User: The target is an antitoxin Xre/MbcA/ParS-like toxin-binding domain-containing protein from Alteromonas.

Target sequence: MTNAELVELLGISVSTLSRRANAGKLGVGESEKVVRLVQMINAGITLFDGNKEKAMSWLKSPSRGLNGIQPITMISTYAGTSEVLAFIGRLEHGVYC

Starting nanobody, numbered sequentially: QVQLQESGGGLVQPGGSLTLSCAASGYDSFVFYTGWFRQAPGKENEGVAAILSFAGRTTYADSVKGRFTISRDNAKDTVYLRMNSLKPEDTAIYYCASTDDDDFFPKNAHYWGQGTQVTVSS

Co-folded model of the target and the binder:
Amino acid sequence: MTNAELVELLGISVSTLSRRANAGKLGVGESEKVVRLVQMINAGITLFDGNKEKAMSWLKSPSRGLNGIQPITMISTYAGTSEVLAFIGRLEHGVYC
Amino acid sequence: QVQLQESGGGLVQPGGSLTLSCAASGYDSFVFYTGWFRQAPGKENEGVAAILSFAGRTTYADSVKGRFTISRDNAKDTVYLRMNSLKPEDTAIYYCASTDDDDFFPKNAHYWGQGTQVTVSS
Repeated sequence: MTNAELVELLGISVSTLSRRANAGKLGVGESEKVVRLVQMINAGITLFDGNKEKAMSWLKSPSRGLNGIQPITMISTYAGTSEVLAFIGRLEHGVYC
Repeated sequence: QVQLQESGGGLVQPGGSLTLSCAASGYDSFVFYTGWFRQAPGKENEGVAAILSFAGRTTYADSVKGRFTISRDNAKDTVYLRMNSLKPEDTAIYYCASTDDDDFFPKNAHYWGQGTQVTVSS
């Protein structure tokens, strides 16, 4: 994940992100979004069998199974993140024949 | 976009074997499941087997477990269904299908092949 992508997703400036990261201080809301982002990215990488490029490409692309929403933008809420993680879970654990 | 082409169907005696192939082209989307449905005359469409494209996890209908094997050649974007110990009740049109959704039901399969006939008869 680039710093520019983090800035866009977290809604803070590059200088603010850099300053807070250097001081080891993200606000509670910012820290929670970072945790959700890491969870989602790791789940995506696992889904794509370790292929980070395909995982990031999918996370940034509109997904039909998520009503045309880009999965990565859903980190803005806990509910949105949970929805993406559940979708990934169904792909990994449930195939219905 | 995505096009699925089945091959390998035909007439075979009971106890025989066939291998179906499903070659995919035009992939520019994230297809999660590829697999097979079949439809016998007068019956509903039935899921046979599916494979998760990137993790390789497979699932099978109870009626084919132990006899059928689904596999994927990642280099060729081709999915295979090896059918052993074929029975007359396996006679059907077999359709390759794929989806970018989180389950593999006929209503959620977005891409379909044209079908290939498998007939098991003496």

Model: All structures and binding outcomes here are computed by a model, and none is measured.

User: What does Tyr111 to Phe do in the binder's CDR3?

Model: The starting design has no reliable placement on the target, so Tyr111 has no known partners. Predicted affinity is essentially unchanged, and the placement stays uncertain. The parent is kept.

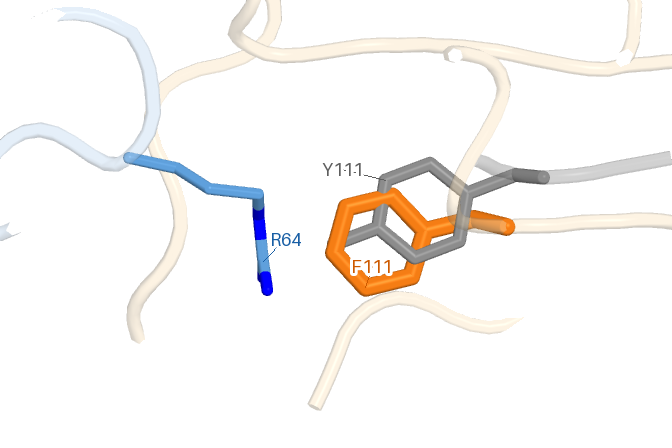
Tyr111 to Phe near target Arg64, with the old side chain gray, the new one orange and the target blue. Dashes in these pictures mark polar contacts in a single prediction; the text goes by what most predictions agree on, which may be fewer bonds.

User: And Phe104 to Val, in the same loop?

Model: Phe104 has no dependable contacts either. This replacement is predicted to be about neutral, with the complex still unresolved, so the parent stays.

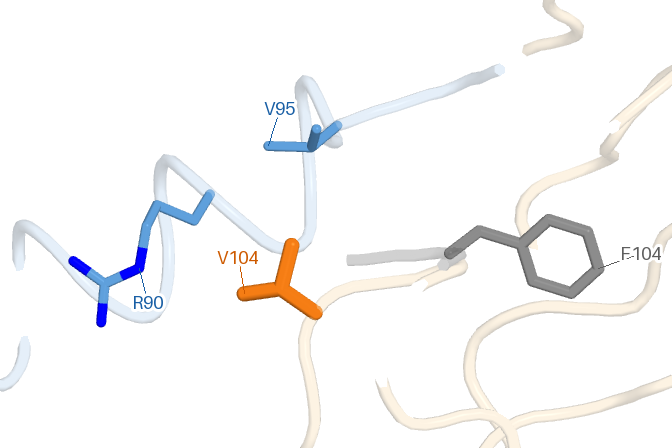
Phe104 to Val near target Arg90 and Val95, with the old binder overlaid on the new placement.

User: What about Phe32 to His in CDR1?

Model: Phe32's partners are likewise unknown. Histidine is expected to hurt, and phenylalanine is kept. This design is not reliably placed either, so contacts cannot explain the loss.

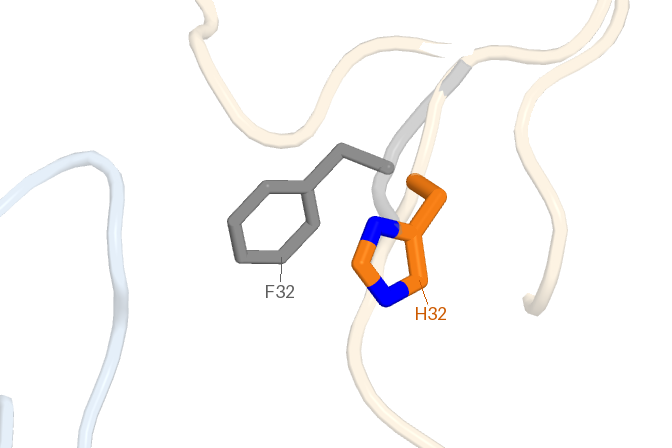
Phe32 to His, with the old binder overlaid on the new placement and no target residue close enough to draw.

User: Next door, Tyr33 to Val?

Model: Tyr33 has no assignable contacts. The replacement brings a large predicted gain and gives the new parent. The binder now has a credible placement, with Val33 against target Tyr96. A compact hydrophobic side chain probably fits where the long tyrosine cannot.

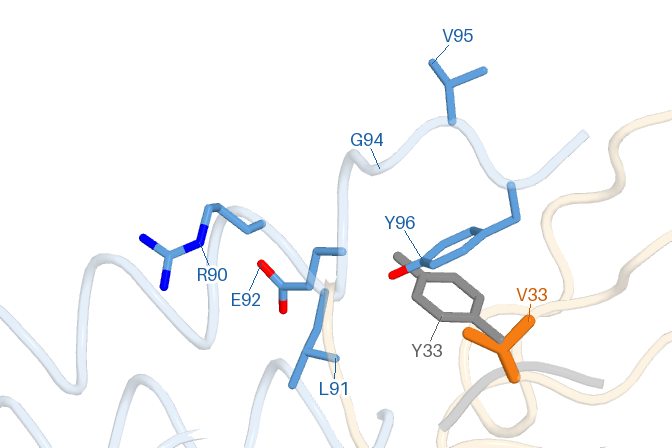
Tyr33 to Val amid target Arg90, Leu91, Glu92, Gly94, Val95 and Tyr96.

User: How does Phe32 to Val fare on that parent?

Model: Phe32 now rests against target Leu47, Phe48, Trp58 and Leu91. Predicted affinity increases, and valine is carried forward. Val32 keeps only Phe48 and Leu91, but its neighbors shift: binder Tyr27 reaches target Lys54, binder Ser29 meets Trp58, and binder Phe30 leaves Phe48, Ser57 and Trp58 for Arg64. The smaller side chain may let CDR1 settle better.

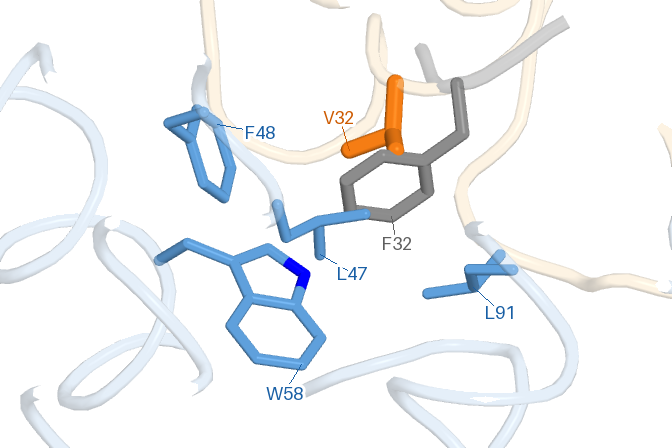
Phe32 to Val beside target Leu47, Phe48, Trp58 and Leu91.

User: In CDR2, Leu52 to Met?

Model: Leu52 lies against target Leu91 and Glu92. With methionine, the design is much less likely to bind, by the model, and is set aside. Its placement becomes uncertain, perhaps because this helix surface suits a branched side chain better than a long, flexible one.

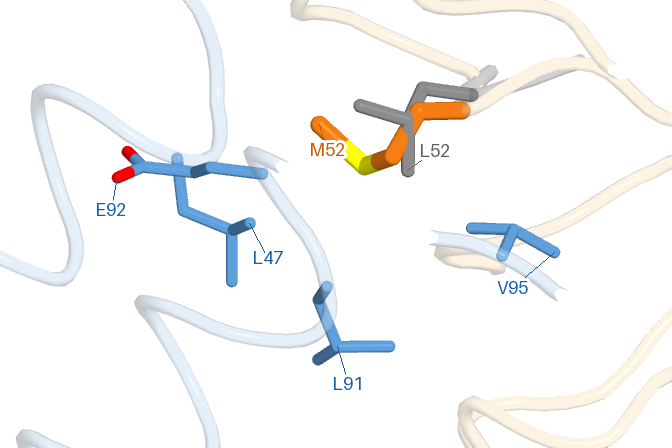
Leu52 to Met near target Leu47, Leu91, Glu92 and Val95.

User: What happens with Val32 to Ala?

Model: Val32 contacts target Phe48 and Leu91. The result is a large predicted loss, so valine stays. No reliable complex emerges, and a lone methyl group is probably too small to cover this hydrophobic patch.

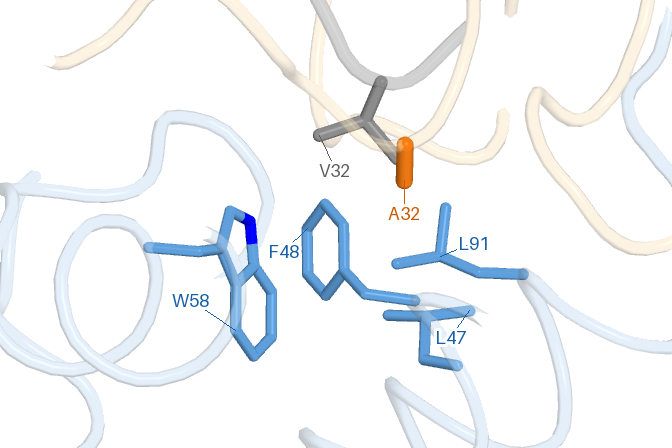
Val32 to Ala beside target Leu47, Phe48, Trp58 and Leu91.

User: Asp103 to Gly, in CDR3?

Model: Asp103 only grazes target Tyr96. Glycine is predicted to weaken binding sharply and is not kept. It brushes Val95 instead, while binder Thr59 gains contact with Tyr96. These small shifts hardly explain the loss, though glycine may make the loop too flexible.

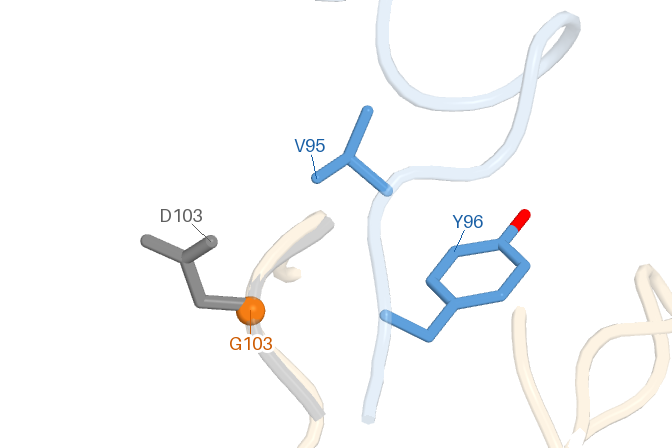
Asp103 to Gly near target Val95 and Tyr96.

User: And Tyr27 to Asn, in CDR1?

Model: Tyr27 leans on target Lys54. Predicted affinity decreases steeply, so the parent stands. Asn27 scarcely reaches Lys54, and new contacts from binder Val32, Asp100 and Asp101 to target Leu47, Trp58 and Arg64, respectively, do not compensate. The ring probably offers lysine's long chain a surface that asparagine lacks.

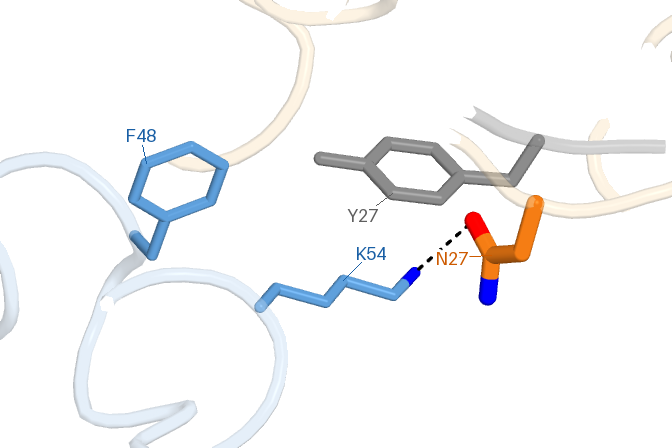
Tyr27 to Asn near target Phe48 and Lys54.

User: What does Ala50 to Tyr do in CDR2?

Model: Ala50 lightly touches target Val95 and Cys97. Tyrosine is expected to hurt badly and is dropped. The binder can no longer be placed with confidence, which suggests there is no room for a ring beside the target's tail.

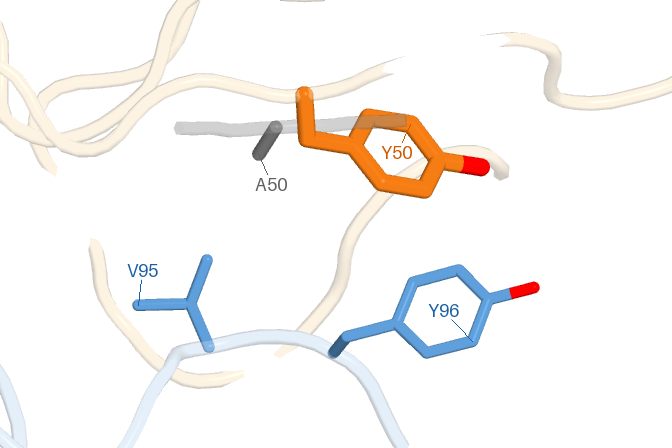
Ala50 to Tyr near target Val95 and Tyr96.

User: Val33 to Ala?

Model: In the current parent, Val33 sits against target Val95. Alanine gives a large predicted loss with no trustworthy placement, and valine remains. This position appears to need an intermediate size, with tyrosine too bulky and alanine too small.

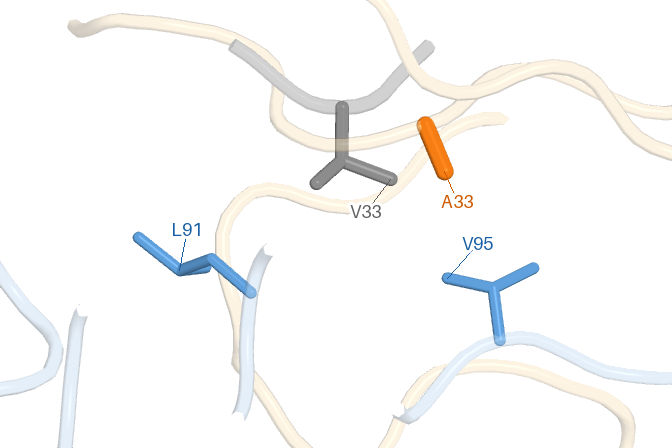
Val33 to Ala near target Leu91 and Val95.

User: How about Asp100 to His, in CDR3?

Model: Asp100 hydrogen-bonds to target Trp58, Ser63 and the Arg64 backbone, and also nestles against Ser63. The replacement is predicted to weaken binding greatly and is discarded. The complex becomes uncertain, probably because histidine cannot accept these bonds as a compact carboxylate does.

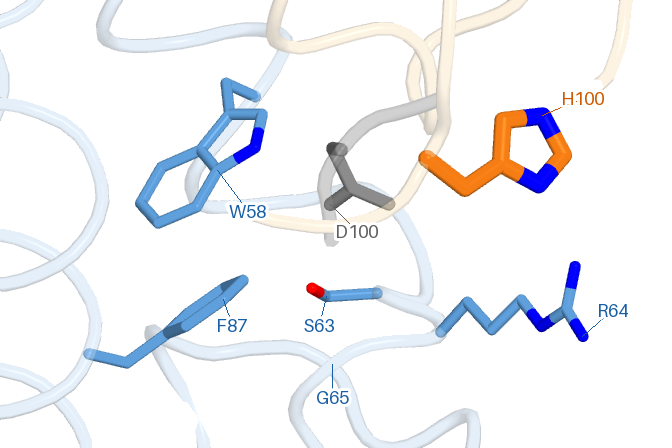
Asp100 to His amid target Trp58, Ser63, Arg64, Gly65 and Phe87.

User: And Phe105 to Trp?

Model: Phe105 lies against target Tyr96. By the model, this design is far less likely to bind, so phenylalanine stays. There is no dependable placement to inspect, but the larger ring system may crowd the target's tail.

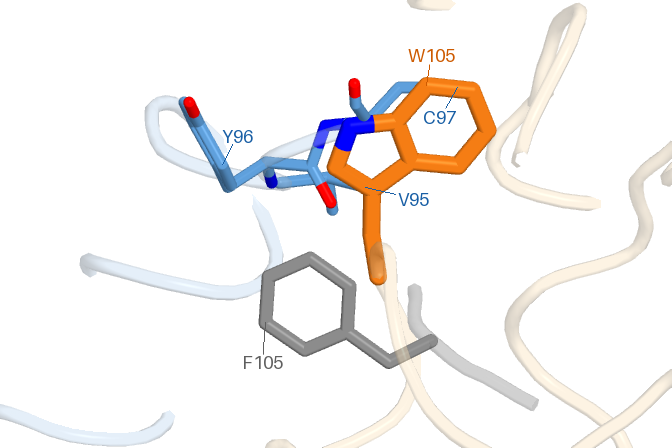
Phe105 to Trp near target Val95, Tyr96 and Cys97, with the variant overlaid on the parent's placement.

User: What comes of Asp102 to Tyr?

Model: Asp102 contacts target Phe87, Arg90 and Leu91, forms a salt bridge with Arg90, and hydrogen-bonds to Tyr96 backbone to backbone. Predicted affinity decreases sharply, leaving the parent in place. Tyr102 keeps the packing and backbone bond, and binder Thr59 gains contact with target Val95. The salt bridge is gone, however, which likely accounts for the loss.

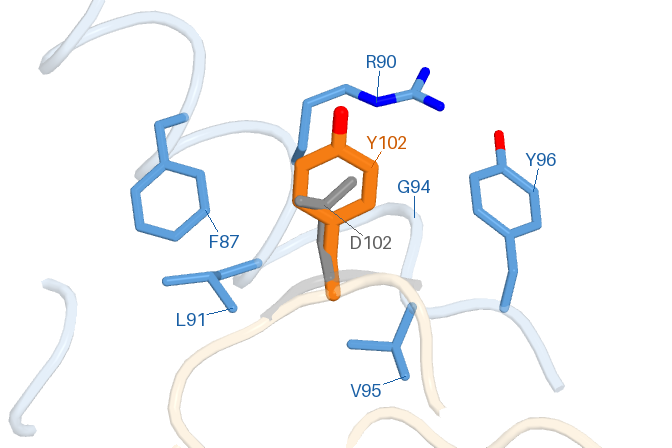
Asp102 to Tyr amid target Phe87, Arg90, Leu91, Gly94, Val95 and Tyr96.

User: Phe54 to Pro, in CDR2?

Model: Phe54 rests on target Phe48 and Lys54. Proline brings a large predicted loss and is not retained. It touches Leu47 and Phe48 but misses Lys54, and binder Leu52 loses target Glu92. Removing the aromatic ring and constraining the backbone may both contribute.

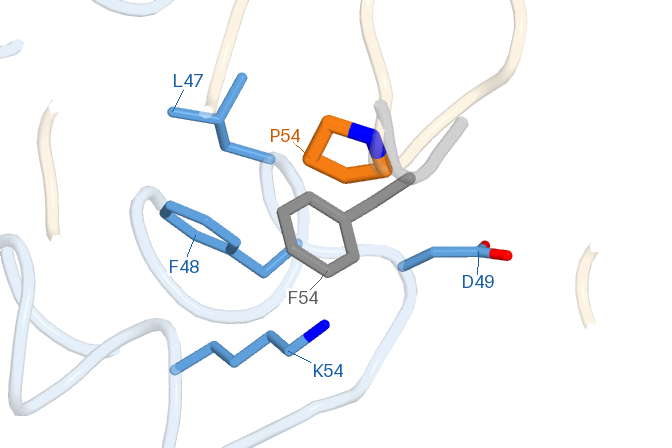
Phe54 to Pro near target Leu47, Phe48, Asp49 and Lys54.

User: And Asp103 to Arg?

Model: Asp103 still makes only glancing contact with target Tyr96. Arginine is predicted to strengthen binding and is carried forward. It settles against Tyr96, while binder Phe30 gains target Pro62, and binder Thr59 and Asp102 gain target Val95. Its long side chain can probably cover the aromatic ring in a way that neither aspartate nor glycine can.

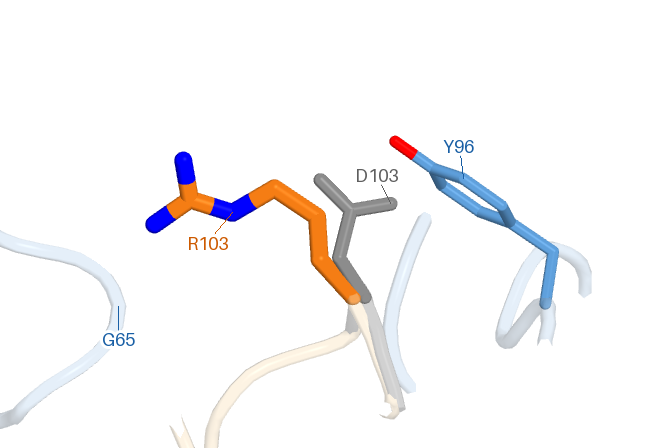
Asp103 to Arg near target Gly65 and Tyr96.

User: Which design is best overall?

Model: The one combining Tyr33 to Val, Phe32 to Val and Asp103 to Arg. It is far more likely to bind than the start, by the model, and its predicted interface is confident.

Final sequence: QVQLQESGGGLVQPGGSLTLSCAASGYDSFVVVTGWFRQAPGKENEGVAAILSFAGRTTYADSVKGRFTISRDNAKDTVYLRMNSLKPEDTAIYYCASTDDDRFFPKNAHYWGQGTQVTVSS

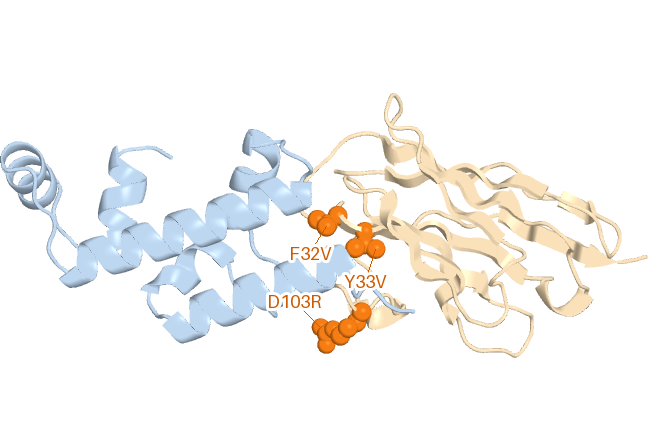
The final complex, with the target pale blue, the binder pale orange and the side chains that differ from the start as orange spheres.

User: What does this target want from a binder?

Model: The predictions favor closely fitted hydrophobic side chains over target Phe48, Leu91 and Val95, supplied by binder Val32, Val33 and Leu52. They also favor aromatic rings at binder positions 27 and 54 against target Lys54, with Phe54 covering Phe48 too.

In CDR3, they favor aspartate at 100 for hydrogen bonds to target Trp58, Ser63 and Arg64, and at 102 for the salt bridge to Arg90. Target Tyr96 takes side-chain packing from binder Arg103 and Phe105, and backbone bonds from Asp102 and Phe104. Other modelled contacts are untested by replacement, including binder Arg57 with target Glu92 and His93, and binder Lys107, Asn108 and His110 with target Arg64.

The predictions argue against large rings at binder positions 32, 33 and 50, alanine at 32 or 33, methionine at 52, glycine at 103 and tryptophan at 105. They also disfavor giving up the rings at 27 and 54 or the carboxylates at 100 and 102.